Designing a minibinder against a Lysobacter helix-turn-helix transcriptional regulator

Target sequence: MTARTTRRCALQRQTELSRLFWAAPDAALLDRRTAAAGLGYTVAWLEAVAGRGEGPSYTRIGRRIRYRKADVLAWLARHGERVTPSDEGVR

Starting binder, 68 residues: SDAEWARFNRRILELLRRRRFDDARRAIREMRRAMPDYPIADFLMGDWMDIVDDVDREARRAAERAAR

Backbone model:
């Protein structure tokens, strides 16, 4: 496998996960990779945001983290409505 | 429908809370069979099955640890 072929496969998989995210019902529970793909972020970015207590709400089921699509969309709507250079989530 | 999916999710979570893992697996298979030719259903039900297996495994490990 060449580096170019590996990158093309990675782009195809991210596109597929994004399609799955947007096709899923609002009640669906989705892993972090799928949620990140739907938002257009990397898994690492979404993980870092979650580690700071930020980002979409999520549920822990056993050792797995799952995002409800509706919660991801709600988070996206809040960020689309708030246009500030500094986003402090505390009053 | 979203209501049916939300009810299904709650049912699986309740079965996991009660440690009824085989019942959860059965419910997942039944839900999958009720949904004709939806690739997203395969993805979601496969993910649910993986979660059940993980929780089951952790419950067994915890029980083994407690028995020692």
């Amino acid at each position: 496998m060449t580096a170019r072929t590996t990158r093309r496969c990675a782009l195809q998989r991210q596109t597929e996960l994004s399609r799955l995210f947007w096709a899923a019902p609002d009640a669906a529970l989705l892993d972090r990779r799928t949620a990140a793909a739907g938002l257009g972020y990397t898994v690492a970015w979404l993980e870092a945001v979650a580690g700071r207590g930020e980002g979409p709400s999520y549920t822990r089921i056993g050792r797995r983290i799952r995002y409800r699509k509706a919660d991801v969309l709600a988070w996206l709507a809040r960020h689309g409505e708030r246009v500030t250079p500094s986003d402090e989530g505390v009053r | 429908s979203d209501a049916e999916w939300a009810r299904f999710n709650r049912r699986i979570l309740e079965l996991l809370r009660r440690r009824r893992f085989d019942d959860a697996r059965r419910a997942i298979r039944e839900m999958r069979r009720a949904m004709p030719d939806y690739p997203i259903a395969d993805f979601l039900m496969g993910d649910w099955m993986d979660i059940v297996d993980d929780v089951d495994r952790e419950a067994r490990r915890a029980a083994e640890r407690a028995a020692r």

The site has two parts. One includes the target's helical Leu17, Leu20 and Thr34 and its loop from Ala24 to Asp31. The other is formed by strand residues Ile61, Arg64 and Arg66, with Arg63 in the connecting turn. The binder reaches both through its first and third helices.

All structures and binding effects described here are predicted by computation, and none is measured. Each mutant is compared with the parent, the best design up to that point. Substitutions are always in the binder, and target residues are identified as such.

What happens with D2N in the first helix and I40V in the third?

Result: Predicted binding is improved. Asp2 hydrogen-bonds to the backbone of target Asp26 but brings two negative charges together. Neutral Asn2 keeps that bond, removes the likely repulsion and also bonds to the backbone of target Ala27. The smaller Val40 keeps contact with target Ala24 and trades target Leu20 for Ala23. Either substitution could be responsible, and both are carried forward.

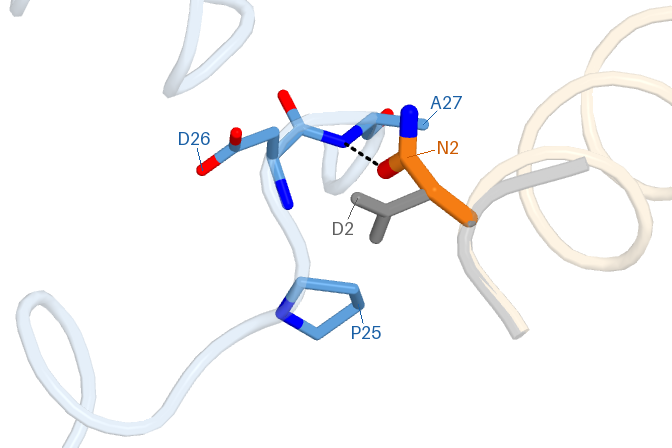
D2N beside target Pro25, Asp26 and Ala27, with the old side chain gray, the new one orange and target residues blue. Only one of the repeated predictions is pictured each time, with dashes for its possible hydrogen bonds; a bond that most other predictions lack is treated as absent in the text.

How do F43W and V55S, both in the third helix, affect binding?

Result: Predicted affinity decreases sharply. Phe43 rests against target Leu17 and Leu20, whereas Trp43 keeps only Leu20, suggesting that the larger ring fits this hydrophobic patch poorly. Ser55, like the valine before it, only grazes target Ile61. Binder Glu58 also loses its packing against target Arg63.

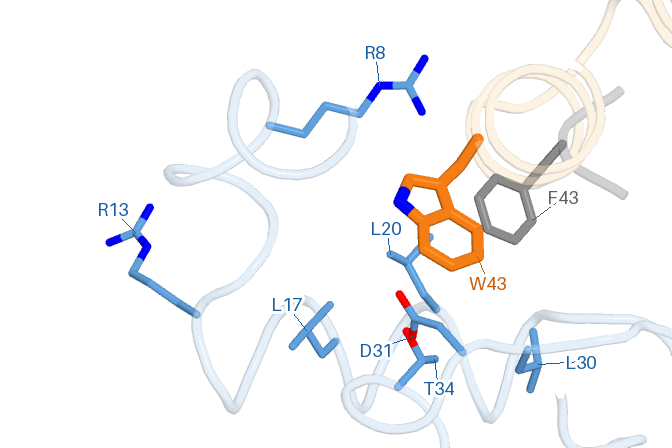
F43W among target residues including Leu17, Leu20, Leu30 and Thr34.

What follows from W5H in the first helix and V55N in the third?

Result: The modelled interaction gets stronger. Trp5 lies against target Pro25, while the smaller His5 reaches target Ala27 and Ala28 as well, perhaps because it nestles closer to the loop. Asn55 stays at the fringe of target Ile61 and Gly62. Elsewhere, binder Phe43 gains contact with target Thr34, and binder Asp54 with target Arg64. The effects cannot be separated, and this mutant becomes the parent.

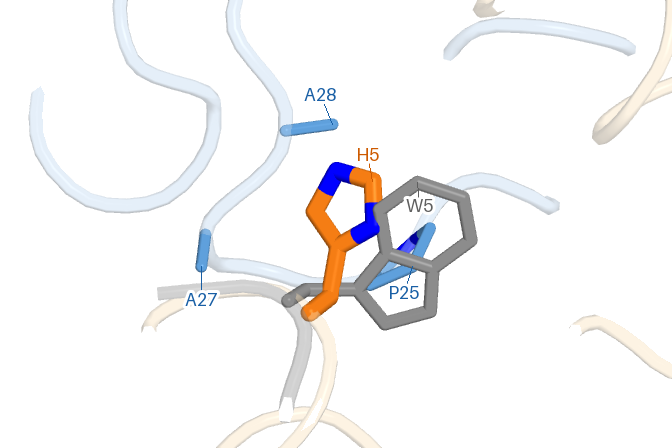
W5H beside target Pro25, Ala27 and Ala28.

What is the effect of M35R in a loop with E58Q in the third helix?

Result: Predicted binding is greatly reduced, and the mutant cannot be placed reliably on the target. In the parent, Met35 lies against target Pro25 and Glu58 forms a salt bridge with target Arg63. Arginine puts a charge at a nonpolar contact and glutamine removes one from an ion pair, so either could be costly.

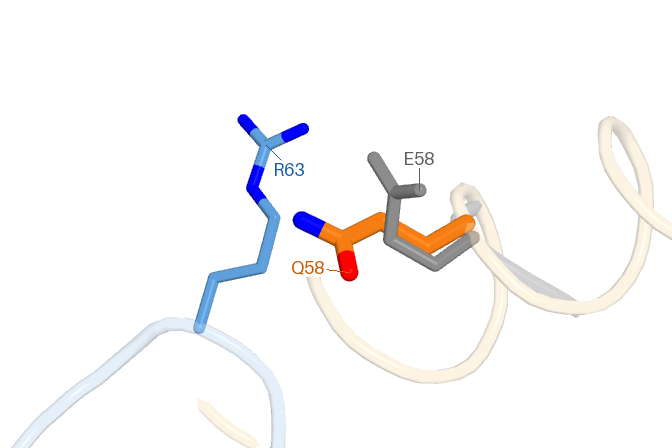
E58Q near target Arg63, with the mutant overlaid on the parent's pose.

And if E58Q is paired with the loop substitution D37G?

Result: Predicted affinity is lower. Gln58 still lies against target Arg63, but the neutral amide cannot form the salt bridge, a plausible source of the loss. Asp37 only brushes target Ala23 and Gly37 has no consistent contact, though glycine could also loosen the binder's loop.

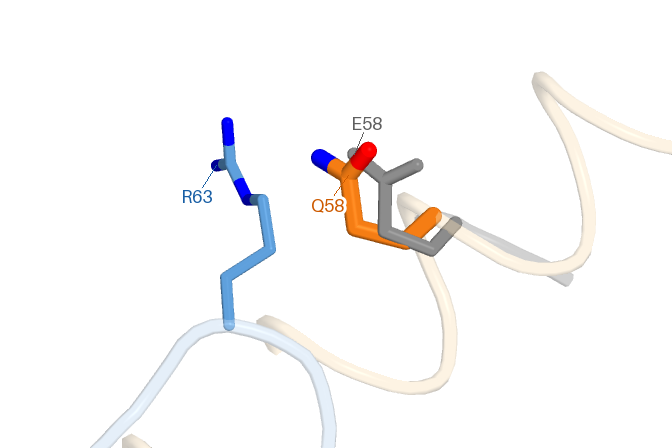
E58Q beside target Arg63.

How does E58Q fare with Y38S, early in the third helix?

Result: The modelled interaction gets much weaker. Gln58 loses the salt bridge and scarcely reaches target Arg63, while binder His5 loses contact with target Ala27. Neither Tyr38 nor Ser38 steadily touches the target, so any effect there is probably indirect, perhaps through the binder's own packing.

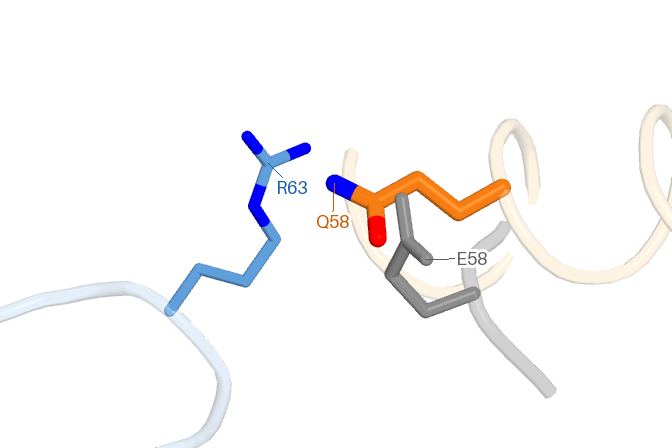
E58Q and target Arg63.

What do histidines do in the first and third helices, as L13H and E58H?

Result: Predicted affinity falls steeply, and no dependable binding pose emerges. The parent's Leu13 meets target Ile61 in a hydrophobic contact that a polar ring may suit poorly. Histidine also cannot supply the negative charge that Glu58 offers target Arg63.

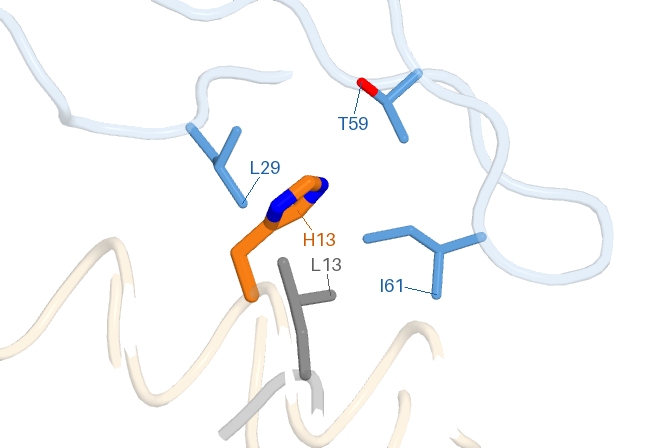
L13H near target Leu29, Thr59 and Ile61.

What happens when neighbors in the third helix change together, as D47W and W48F?

Result: Predicted binding is much reduced, leaving the arrangement of the complex uncertain. Asp47 sits near the like-charged target Asp31 but forms a salt bridge with target Arg66, and tryptophan removes both interactions while adding bulk. Trp48 spans target Leu29 and Ile61, which the smaller phenylalanine may cover less well.

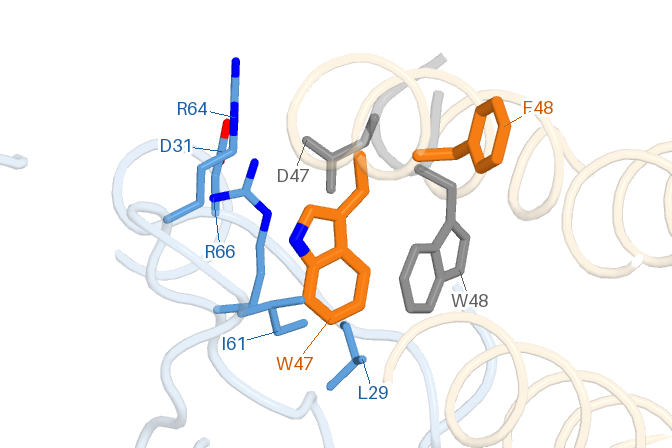
D47W and W48F near target Leu29, Asp31, Ile61, Arg64 and Arg66, with the mutant overlaid on the parent's pose.

How does the loop substitution D37G combine with I51F in the third helix?

Result: Predicted affinity is far lower. Phe51 touches the same target residues as Ile51, namely Ile61, Arg64 and Arg66, and Gly37 gives up only a glancing contact with target Ala23. Although some packing appears elsewhere, binder Asn2 loses its hydrogen bonds to the backbone of target Asp26 and Ala27. The bulkier ring may shift the whole binder, or the glycine may alter its shape.

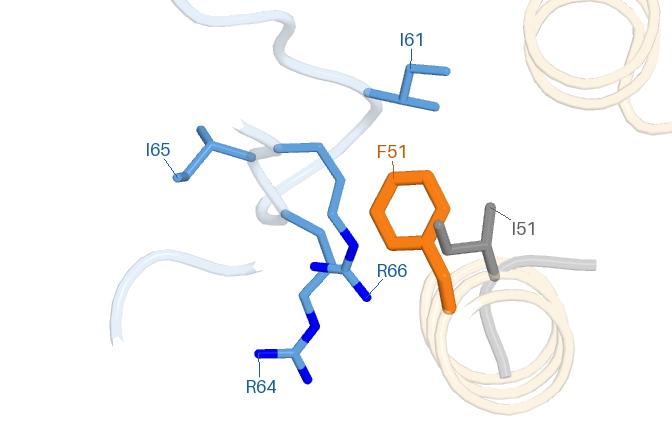
I51F among target Ile61, Arg64, Ile65 and Arg66.

What comes of L44Y and N55H in the third helix?

Result: The modelled interaction weakens greatly. Tyr44 adds target Leu30 to leucine's contact with target Ala28, and His55 presses on target Ile61, which Asn55 only skims. However, binder Trp48 loses target Ile61, binder Phe43 loses target Thr34, and binder Asn2 loses its bond to target Ala27. The larger side chains seem to gain contacts by displacing established ones.

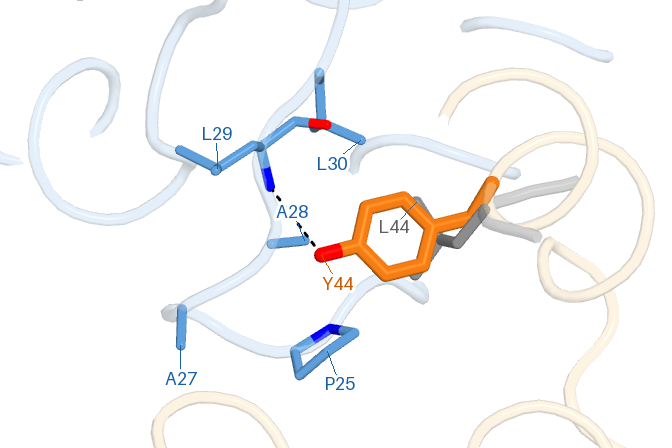
L44Y beside target Pro25, Ala27, Ala28, Leu29 and Leu30.

What about L16M in the first helix together with E58Q?

Result: Predicted affinity decreases. Leucine and methionine at position 16 both lie at the very edge of target Ile61, and binder Trp48 loses its contact with that residue. Gln58 keeps its packing on target Arg63 without the salt bridge. Binder Asp54 now pairs with that arginine, apparently without making up the loss.

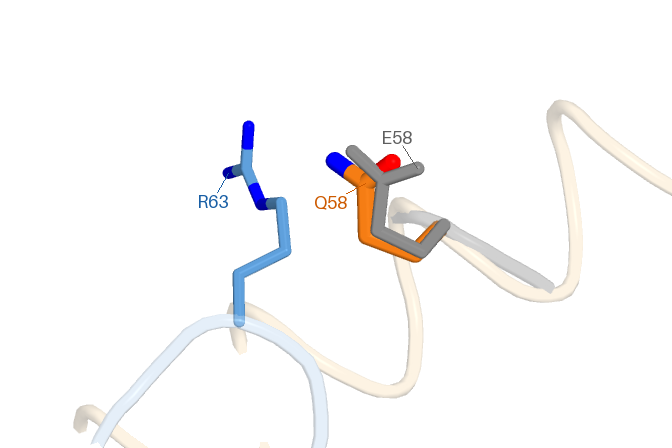
E58Q next to target Arg63.

How do A6L and L13F, both in the first helix, change the prediction?

Result: Predicted binding is strongly reduced, with no trustworthy pose. In the parent, Ala6 just reaches target Ala27 and Leu13 rests on target Ile61. Both replacements are hydrophobic but larger, so crowding at either position is a possible cause.

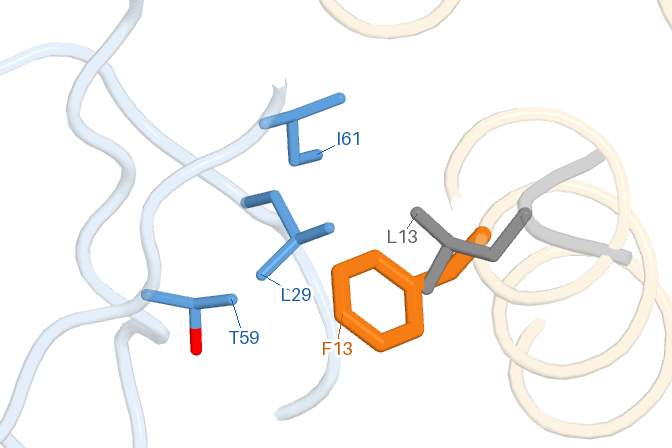
L13F near target Leu29, Thr59 and Ile61.

What is the effect of two leucines in the third helix, F43L and I51L?

Result: Predicted affinity drops markedly, and the model finds no convincing complex. Leucine may be too small to cover target Leu17, Leu20 and Thr34 as Phe43 does. At position 51 it matches isoleucine in size but branches differently, which could spoil the fit against target Ile61, Arg64 and Arg66.

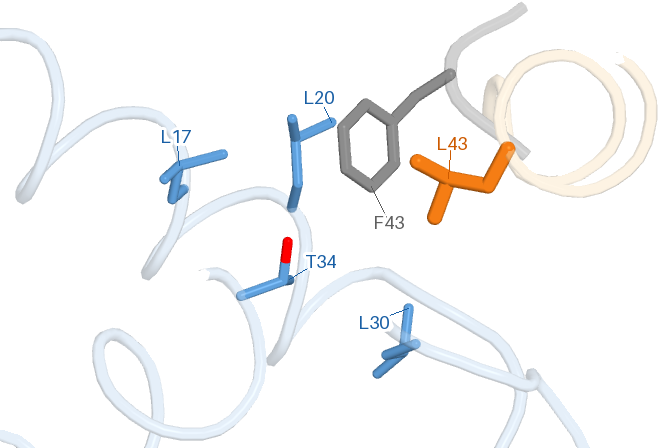
F43L near target Leu17, Leu20, Leu30 and Thr34, with the mutant overlaid on the parent's pose.

What follows from D37V in the loop and R61Y in the third helix?

Result: The modelled interaction gets weaker. Tyr61 removes the positive charge that binder Arg61 holds near target Arg63, which might be expected to help, but neither Tyr61 nor Val37 touches the target consistently. Binder Val40 gains target Leu20, while binder Trp48 loses target Ile61. These contacts offer no clear explanation.

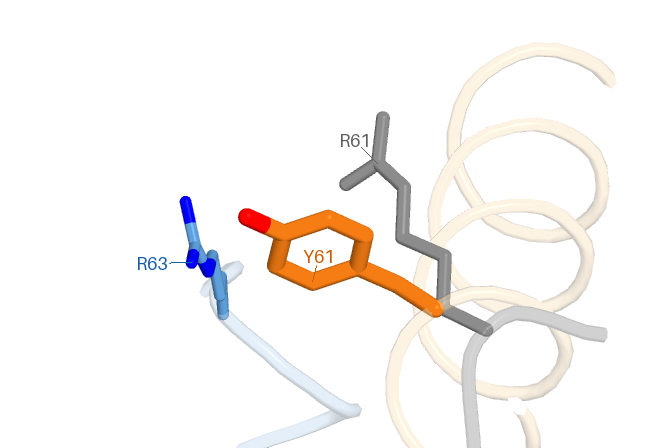
R61Y near target Arg63.

What happens with N2D in the first helix and V40N in the third?

Result: Predicted affinity is much lower. Asp2 restores the like charge beside target Asp26 and makes neither of asparagine's backbone hydrogen bonds. Polar Asn40 leaves target Ala23 and Ala24 for the hydrophobic Leu20, and binder Phe43 loses target Leu17 and Thr34. The starting design also has Asp2, with one such bond intact, so the disruption may owe something to Asn40.

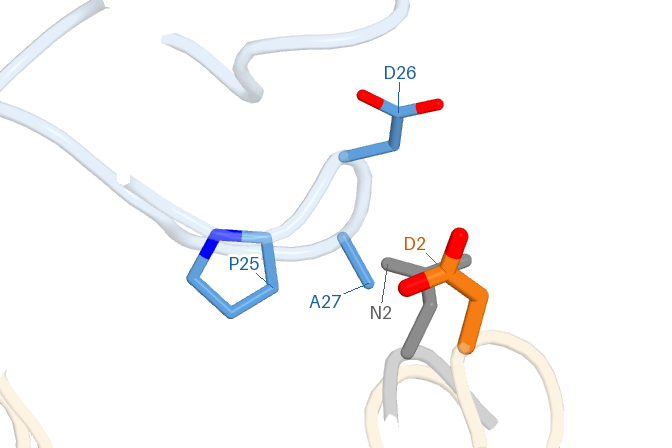
N2D beside target Pro25, Asp26 and Ala27.

How does I51F fare alongside E58R in the third helix?

Result: The modelled interaction is far weaker, and the binder's position is unresolved. Arg58 would replace the salt bridge to target Arg63 with a meeting of positive charges. Phe51 again adds bulk where isoleucine fits against the target's strands.

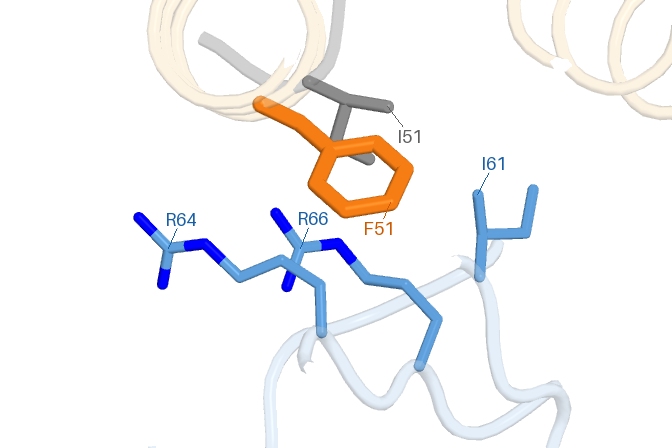
I51F near target Ile61, Arg64 and Arg66.

What do D47E and D50S, a turn apart in the third helix, do?

Result: Predicted binding is reduced substantially, without a reliable pose. Glu47 keeps the charge but is longer, which might misalign the salt bridge to target Arg66 or bring it closer to target Asp31. Asp50 has only marginal contact with target Arg64, yet serine removes a negative charge near this basic patch.

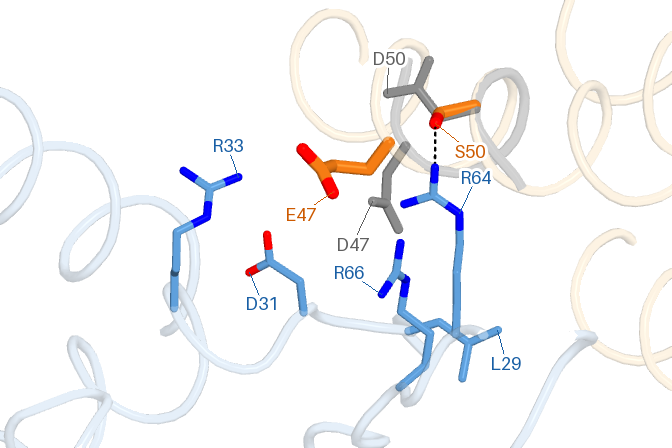
D47E and D50S near target Leu29, Asp31, Arg33, Arg64 and Arg66.

And if D50S is combined with L44P in the same helix?

Result: Predicted affinity decreases greatly, and no credible placement is found. Leu44 normally rests on target Ala28. Proline lacks a backbone amide hydrogen and probably distorts the helix that carries much of the interface. Ser50 may also contribute, since it is never tested alone.

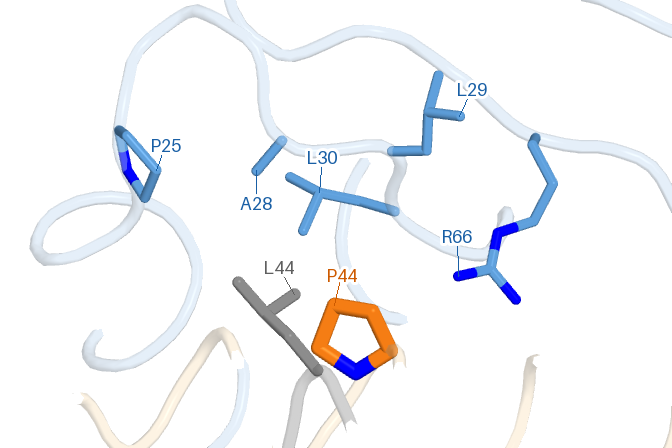
L44P near target Pro25, Ala28, Leu29, Leu30 and Arg66.

The best design overall carries D2N, W5H, I40V and V55N. Its predicted binding is improved over the start, and its interface is modelled with confidence.

Final sequence: SNAEHARFNRRILELLRRRRFDDARRAIREMRRAMPDYPVADFLMGDWMDIVDDNDREARRAAERAAR

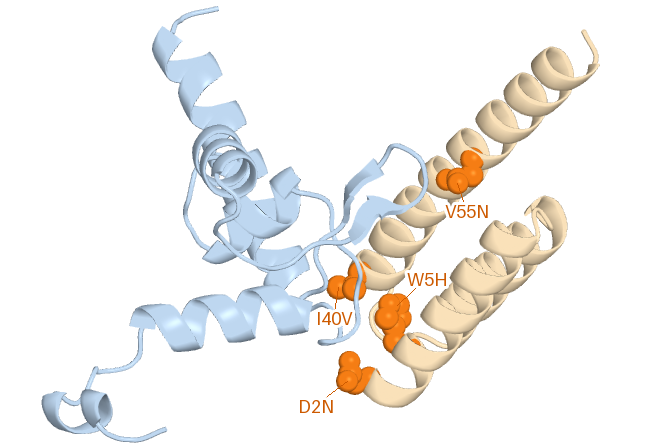
The whole final complex, with the target pale blue, the binder pale orange and side chains that differ from the start as orange spheres.

Because substitutions come in pairs, the preferences at individual positions are inferences. Along the target's Pro25 to Ala28 loop, the predictions favor compact, neutral polar side chains: binder Asn2 and Asn9 for backbone hydrogen bonds, and His5 for close packing.

For the target's nonpolar surface, they favor closely fitted hydrophobic residues. Binder Phe43 covers target Leu17, Leu20 and Thr34, while binder Met35, Val40 and Leu44 meet target Pro25, Ala24 and Ala28, respectively. Binder Leu13, Trp48 and Ile51 gather around target Ile61, and the peripheral position 55 accepts asparagine.

Opposite the target's arginines, the predictions favor acids: binder Asp47 for target Arg66, Asp54 for Arg64 and Glu58 for Arg63. Every mutant that replaces Glu58 has lower predicted affinity. The changes to avoid are removing these charges, placing an acid beside target Asp26, putting proline in the third helix, and enlarging or reshaping the hydrophobic side chains at binder positions 13, 43, 44 and 51.